# Side-chain changes in a minibinder against an EthD domain-containing protein

The target is an EthD domain-containing protein from a Gammaproteobacteria bacterium.

Target sequence: MAKYLFLAFTNPRSAAQEDEFNQWYTQNHVVDVLNVPGFVSARRFRLAPAQFPLADQAHTLRYLALYEMETDDPAATLREVVARVGTADMQYINAFDMDTLQASLFEEIMPLVQAREVQRPPRT

Starting binder sequence: SKEEKYEQGKLILRLLNKIARSLVKNNFPVTEEDIKTFERVLARGKKLMKEAGAEDKAEDIVKKIKQLIAELKKELKKREAKENQ

Computed backbone of the complex, before any changes:
């Protein structure tokens, strides 16, 4: 099976709903996505204050859900996510901002490498 | 509840509209299974809005989604005709 990262960049609909958004996302939505066959793991992240210093970067999406997918048919896996939207298997809430959602699928081209696996001795 | 059905129906239709608009704009190739899925999701959103007593509020977005799906179907048929040459 091929390995992928599915990245969902999101915002809460409003600042007043941010706590509700995060609670729902972590406790409910991540589980609903992981229940789709082909999804293996999930982690959530918030846009950090410290950023790589590139000019002209707009950081308008404040949250990231990172999912590992393993599947022989990634299009079919993602299609199942779409098919479940609004069913008992994947309910959304008003605190989720559908309008700013961006999602991307990335194919793995290098396996996980730990820093300790590739450390070089100090040069003298 | 009617409120829950309304929120889900509205969200479903907005998501589907966003997906379909993006696929048309970017000329993304879709499959027949994608079309079937979009039609099923559209029907679900419509049903929820009807059950919420808000079918009239969904008329414009449902029309837009149907037009986008029709465009995707047209492009699928074109691509299948070329592949069968």
């Amino acid at each position: 099976m091929a390995k992928y990262l599915f990245l969902a960049f999101t915002n809460p609909r409003s600042a007043a709903q941010e706590d509700e958004f995060n609670q729902w996302y972590t406790q409910n939505h991540v589980v609903d996505v992981l229940n789709v066959p082909g999804f293996v793991s999930a982690r959530r992240f918030r846009l950090a204050p410290a950023q790589f210093p590139l000019a002209d970067q707009a950081h308008t999406l404040r949250y990231l859900a990172l999912y590992e997918m393993e599947t022989d048919d990634p299009a079919a896996t993602l299609r199942e996510v779409v098919a479940r939207v609004g069913t008992a298997d994947m309910q959304y809430i008003n605190a989720f901002d559908m309008d700013t959602l961006q999602a991307s699928l990335f194919e793995e081209i290098m396996p996980l490498v730990q820093a300790r696996e590739v450390q070089r001795p100090p040069r003298t | 509840s009617k409120e829950e059905k309304y929120e889900q129906g509205k969200l479903i239709l907005r998501l589907l509209n966003k997906i379909a608009r993006s696929l048309v704009k970017n000329n993304f190739p879709v499959t027949e299974e994608d079309i079937k899925t979009f039609e099923r999701v559209l029907a679900r959103g419509k049903k929820l809005m009807k059950e919420a007593g808000a079918e009239d509020k969904a008329e414009d977005i449902v029309k837009k989604i149907k037009q986008l799906i029709a465009e995707l179907k047209k492009e699928l048929k074109k691509r299948e005709a070329k592949e069968n040459q």

Each reported effect rests on an assessment of a predicted interface, so structures and outcomes alike are computed, not measured.

## The target surface from Val82 to Thr87

Predicted affinity following I19M and R44L is much lower than that of the template, the best design so far (initially the starting binder). In binder helix 1, Met19 lies against target Val82 just as Ile19 does. In helix 2, Leu44 contacts target Gly86 and Thr87 but cannot reproduce the hydrogen bonds from Arg44 to the backbone of target Ala83 and Val85. Their loss is a plausible cause, although neither change is tested alone.

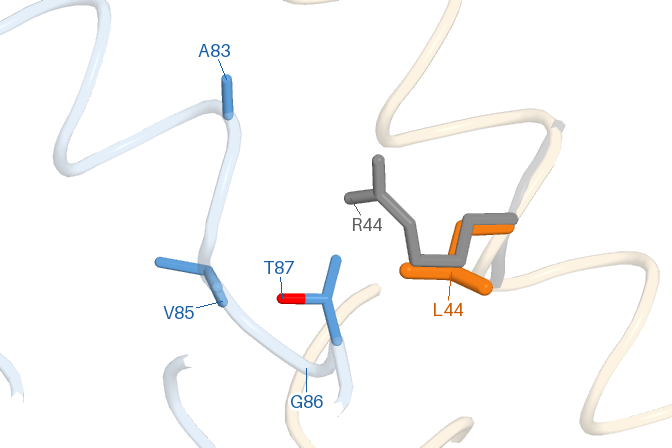
R44L is shown near target Ala83, Val85, Gly86 and Thr87, with the old side chain gray, the new one orange and target residues blue. Throughout, dashed lines are the polar contacts of just the one model drawn; some don't hold up in repeat predictions, and the text doesn't count them.

With V41A, the computed affinity of the binder for the target falls sharply. Val41, in helix 2, rests on target Val82. Alanine offers less nonpolar surface, but this design yields no reliable binding arrangement in which to examine the consequences.

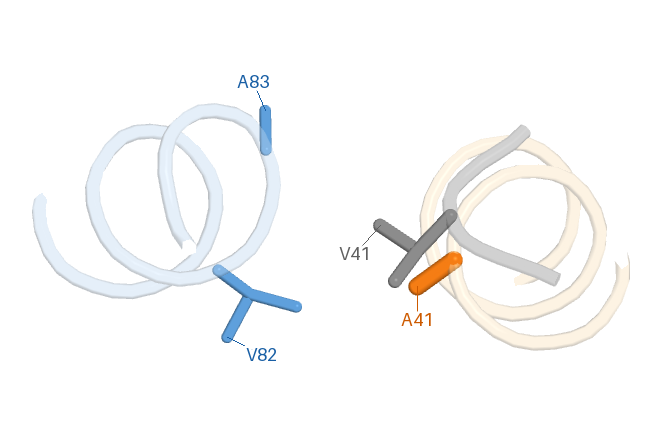
V41A is shown near target Val82 and Ala83.

## Helix 1 at the Tyr92 loop, and the neighboring helix 2

When Q8D and L11N are introduced into helix 1 of the template, predicted binding declines steeply. Gln8 lies against target Gln91 and Tyr92 and hydrogen bonds to the Tyr92 backbone, whereas Asp8 only grazes these residues. Leu11 contacts target Tyr92 and Met98, and the polar Asn11 keeps only Met98. Either loss could contribute.

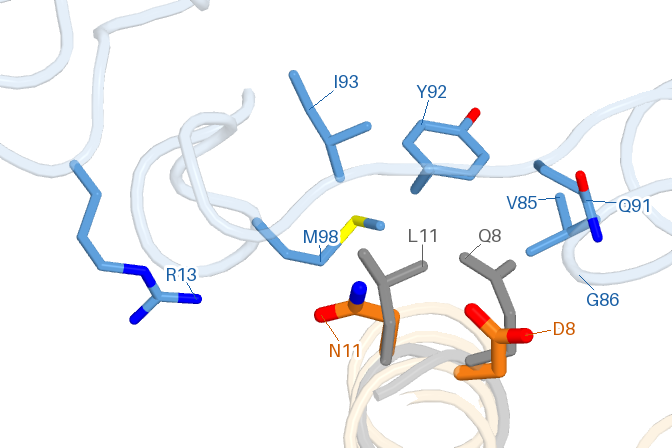
L11N and Q8D are shown with target residues including Gln91, Tyr92, Ile93 and Met98.

Modeling suggests that, upon Q8D alone, the binder loses much of its affinity. No dependable placement emerges, but this change evidently suffices for a large loss. Aspartate is shorter than glutamine and has no amide donor, so it is probably ill suited to bonding with the target Tyr92 backbone.

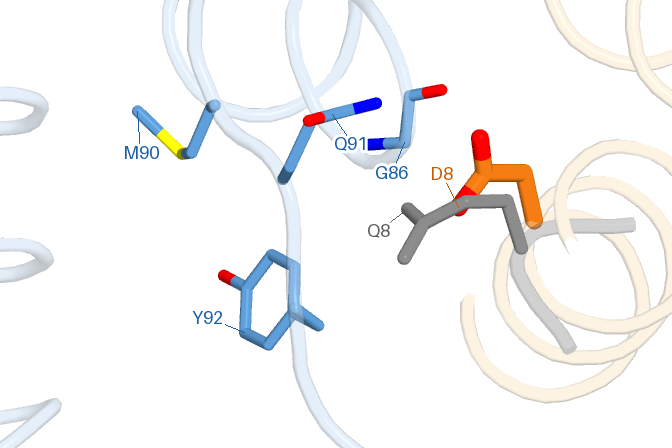
Q8D is shown near target Gly86, Met90, Gln91 and Tyr92.

After R14N and T37Q, the binder is expected to show a large loss in affinity relative to the template. Arg14, in helix 1, forms a salt bridge with target Asp99 that neutral asparagine cannot make. Thr37, in helix 2, sits against target Arg79 and Ala83, where glutamine would add length and polarity. The modeled complex is too uncertain to show the new contacts, and the effects of the changes cannot be separated.

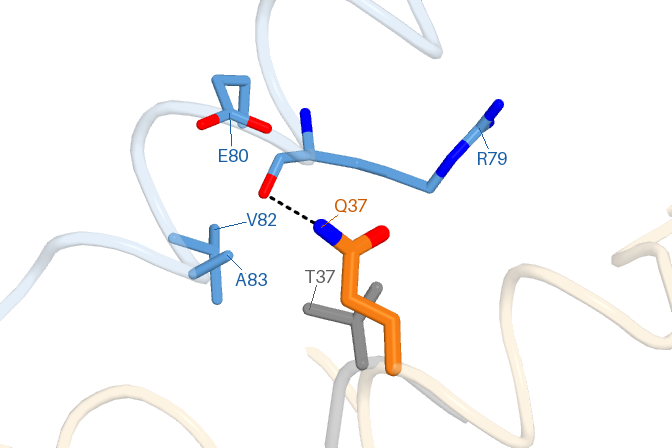
T37Q is shown near target Arg79, Glu80, Val82 and Ala83.

Predicted affinity following V41I is much lower. Isoleucine keeps the branched, nonpolar character of the valine facing target Val82 and adds only one carbon, yet the binder is no longer placed reliably. Together with the alanine result, this suggests a narrow size tolerance at position 41.

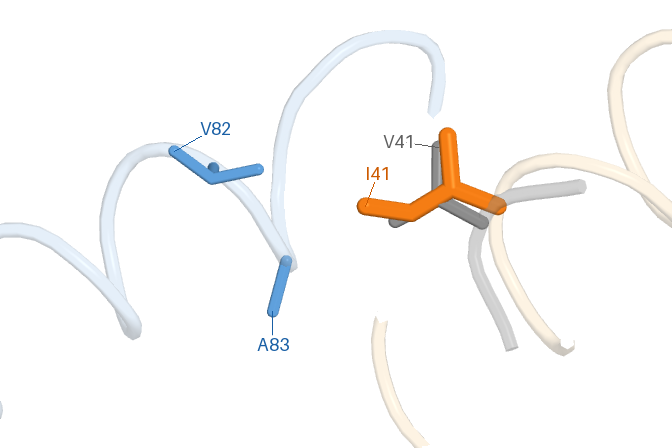
V41I is shown near target Val82 and Ala83.

With Q8L, modeled affinity falls. Leu8 contacts target Gly86 in place of Gln91 and Tyr92, and the hydrogen bond to the Tyr92 backbone disappears, as does the one from binder Glu7 to target Asn94. The penalty is smaller than with aspartate, but both results are consistent with a need for glutamine's hydrogen-bonding amide.

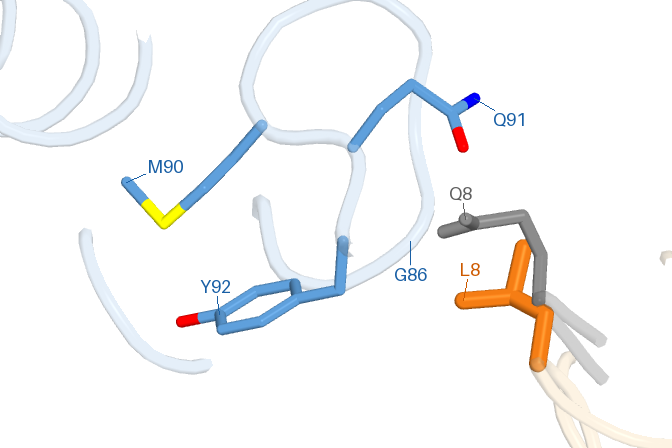
Q8L is shown near target Gly86, Met90, Gln91 and Tyr92.

When L11F and T37Y are introduced into the template, predicted binding declines severely. Aromatic rings replace the leucine beside target Tyr92 and Met98 and the threonine beside target Arg79 and Ala83. Crowding at either site is conceivable, but this design gives no trustworthy structure in which to check.

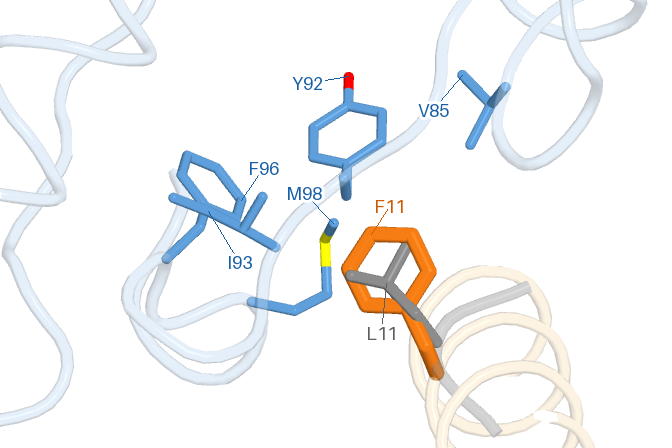
L11F is shown near target Val85, Tyr92, Ile93, Phe96 and Met98.

## The Arg79 helix and the Asp99 loop

Modeling suggests that, upon T31I and T37I, the binder gains affinity. Thr31, in a binder loop, only brushes target Arg79, whereas Ile31 packs against it. Ile37 retains the threonine's contacts with target Arg79 and Ala83 and also reaches Val82. Elsewhere, binder Leu11 picks up target Ile93, while binder Val41 loosens its contact with Val82.

Isoleucine is branched like threonine but wholly nonpolar, which may suit this patch and the aliphatic stem of the arginine. Neither change can be credited alone, and both are carried into the new template.

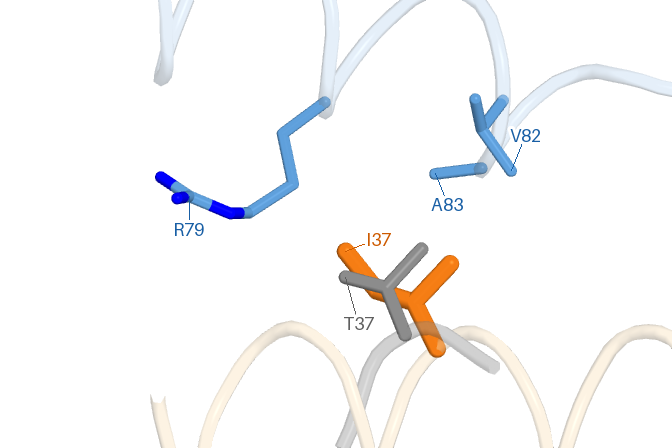
T37I is shown near target Arg79, Val82 and Ala83.

After K18H, the binder is predicted to show a gain in affinity over the template. Lys18, in helix 1, hydrogen bonds to the backbone of target Asp99 and Leu101 and lies against Leu101. His18 preserves these interactions and extends the packing to Asp99 and Thr100, probably because its ring offers a broader surface while still bonding to the loop.

Binder Leu11 also gains contact with target Asn94, and binder Leu15 with target Tyr92. Packing is lost between binder Glu7, Gln8 and Ile19 and target Asn94, Tyr92 and Val82, respectively. His18 joins Ile31 and Ile37 in the template.

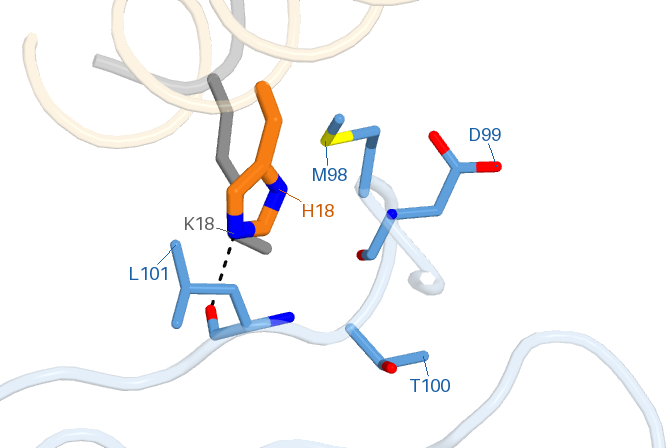
K18H is shown near target Met98, Asp99, Thr100 and Leu101.

Computed affinity following V41T is much lower, and the binder's position becomes uncertain. In this template Val41 makes only glancing contact with target Val82 and Val85, so its contacts do not explain the size of the loss. Threonine has nearly the same shape, which suggests that nonpolar character matters here as well as size.

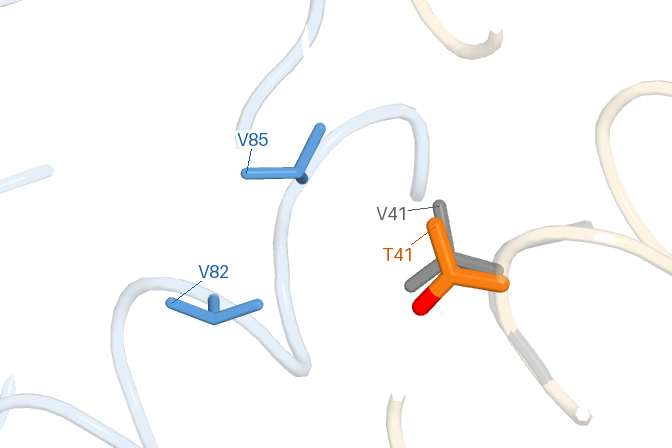
V41T is shown near target Val82 and Val85.

With R14F, predicted affinity falls. Phe14 keeps the arginine's contact with target Met98 but gives up the salt bridge to target Asp99. The change also removes a positive charge close to target Arg13, so the salt bridge appears to be worth more than any relief from that repulsion.

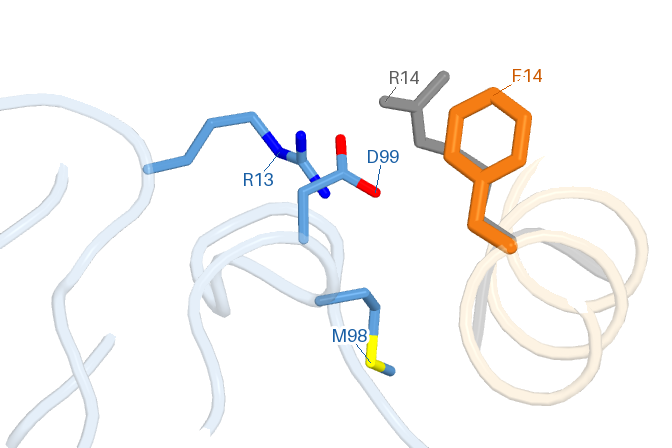
R14F is shown near target Arg13, Met98 and Asp99.

## Packing around Val85, Tyr92 and the adjoining helix

When L15M is introduced into the template, modeled binding declines. Leu15, in helix 1, nestles among target Val85, Tyr92 and Met98. Met15 keeps these partners and reaches target Leu101, but binder Ile12 loses contact with Val85. The longer, more flexible side chain may fit less snugly and disturb its neighbor.

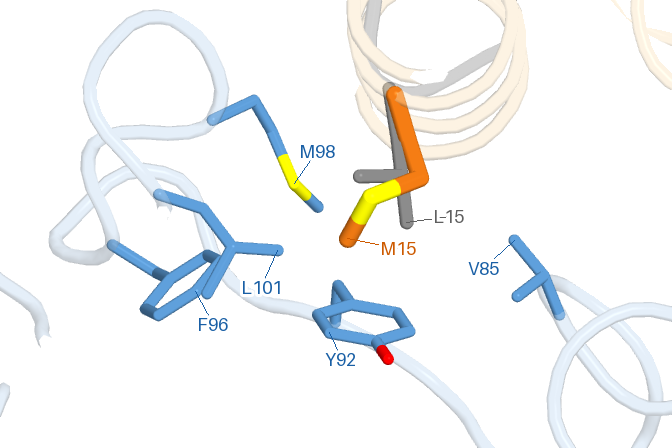
L15M is shown near target Val85, Tyr92, Phe96, Met98 and Leu101.

Modeling suggests that, upon Q8D in the current template, the binder again loses much of its affinity. Gln8 here contacts target Gln91 and bonds to the backbone of target Tyr92, while Asp8 scarcely reaches either. A new contact between binder His18 and target Met98 does not compensate, and the improvements elsewhere do not appear to make the glutamine dispensable.

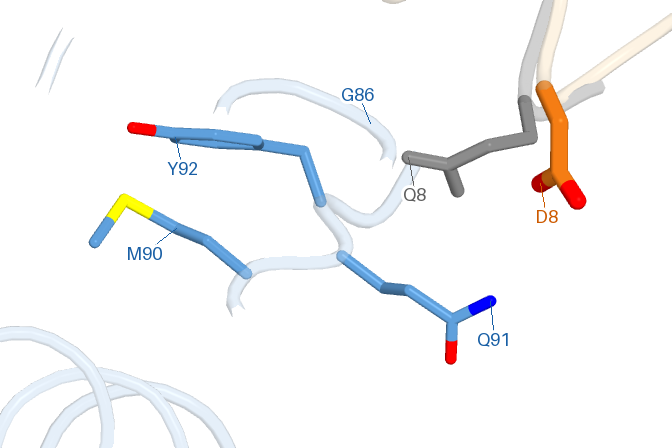
Q8D is shown beside target Gly86, Met90, Gln91 and Tyr92.

After L15M and D56P, the binder is expected to show a loss in affinity relative to the template. Met15 contacts target Tyr92, Met98 and Leu101, but both it and binder Ile12 lose target Val85, while binder Ile19 regains target Val82. Position 56, in helix 3, has no persistent target contact as either aspartate or proline. The outcome resembles that of L15M alone, so the methionine is the likelier cause.

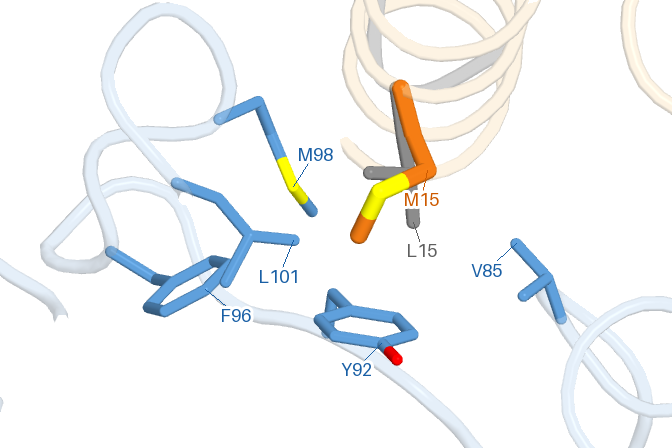
L15M is shown beside target Val85, Tyr92, Phe96, Met98 and Leu101.

Predicted affinity following I37S is much lower. Ile37 spans target Arg79, Val82 and Ala83, whereas the small, polar Ser37 only skims Ala83. Because the change is made alone, it supports the inference that nonpolar packing at position 37 is important to this template.

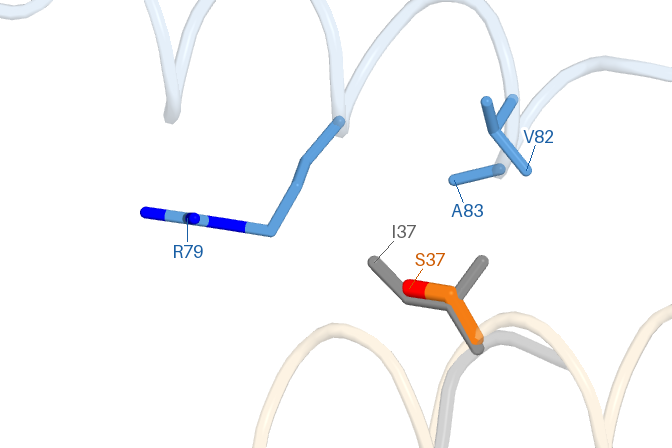
I37S is shown near target Arg79, Val82 and Ala83.

With L15A and I37L, computed affinity falls sharply. Leu37 keeps the isoleucine's partners, target Arg79, Val82 and Ala83. Ala15 retains target Met98 but loses Val85 and Tyr92, and binder Leu11, Ile12 and Arg14 lose their packing with target Asn94, Val85 and Met98, respectively. These losses point toward the alanine, although a contribution from Leu37 cannot be excluded.

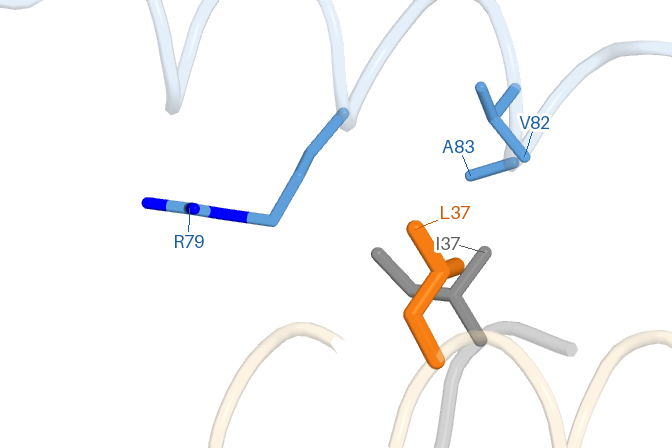
I37L is shown near target Arg79, Val82 and Ala83.

## The resulting interface and its preferences

The best design overall carries K18H, T31I and T37I. It is predicted to bind far better than the starting binder, and its interface is modeled with confidence.

Final binder sequence: SKEEKYEQGKLILRLLNHIARSLVKNNFPVIEEDIKIFERVLARGKKLMKEAGAEDKAEDIVKKIKQLIAELKKELKKREAKENQ

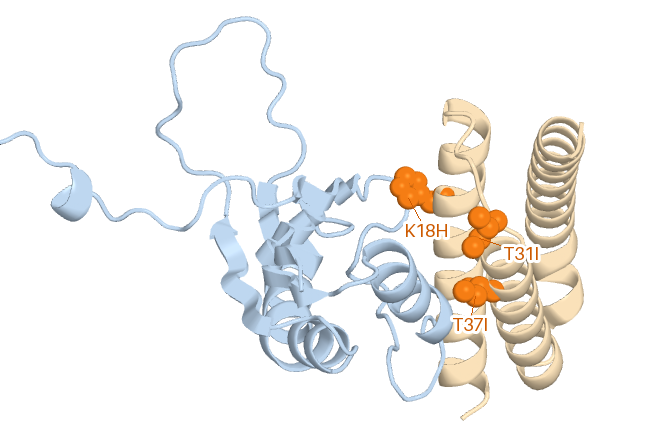
The whole final complex is shown with the target pale blue, the binder pale orange and side chains that differ from the start as orange spheres.

Along binder helix 1, the predictions favor a nonpolar center flanked by specific polar contacts. Leu11, Ile12 and Leu15 together cover target Val85, Tyr92 and Met98, with leucine preferred to methionine at position 15. Gln8 supplies an amide for the target Tyr92 backbone, Arg14 a positive charge for target Asp99, and His18 a hydrogen-bonding ring for the target loop from Asp99 to Leu101.

Opposite the target helix, the predictions favor the branched, nonpolar pair Ile31 and Ile37, and valine at position 41. Binder Asp34 forms a salt bridge with target Arg79, and binder Phe38 rests on target Val82, though neither is varied. Binder Arg44 bonds to the target backbone at Ala83 and Val85 and is probably worth keeping.

The predictions disfavor aspartate or leucine at position 8, phenylalanine at 14, serine at 37, and a smaller, larger or more polar residue at 41. Asparagine at 11 or 14, phenylalanine at 11, alanine at 15, glutamine or tyrosine at 37 and leucine at 44 also warrant caution, but the evidence against them comes only from paired changes.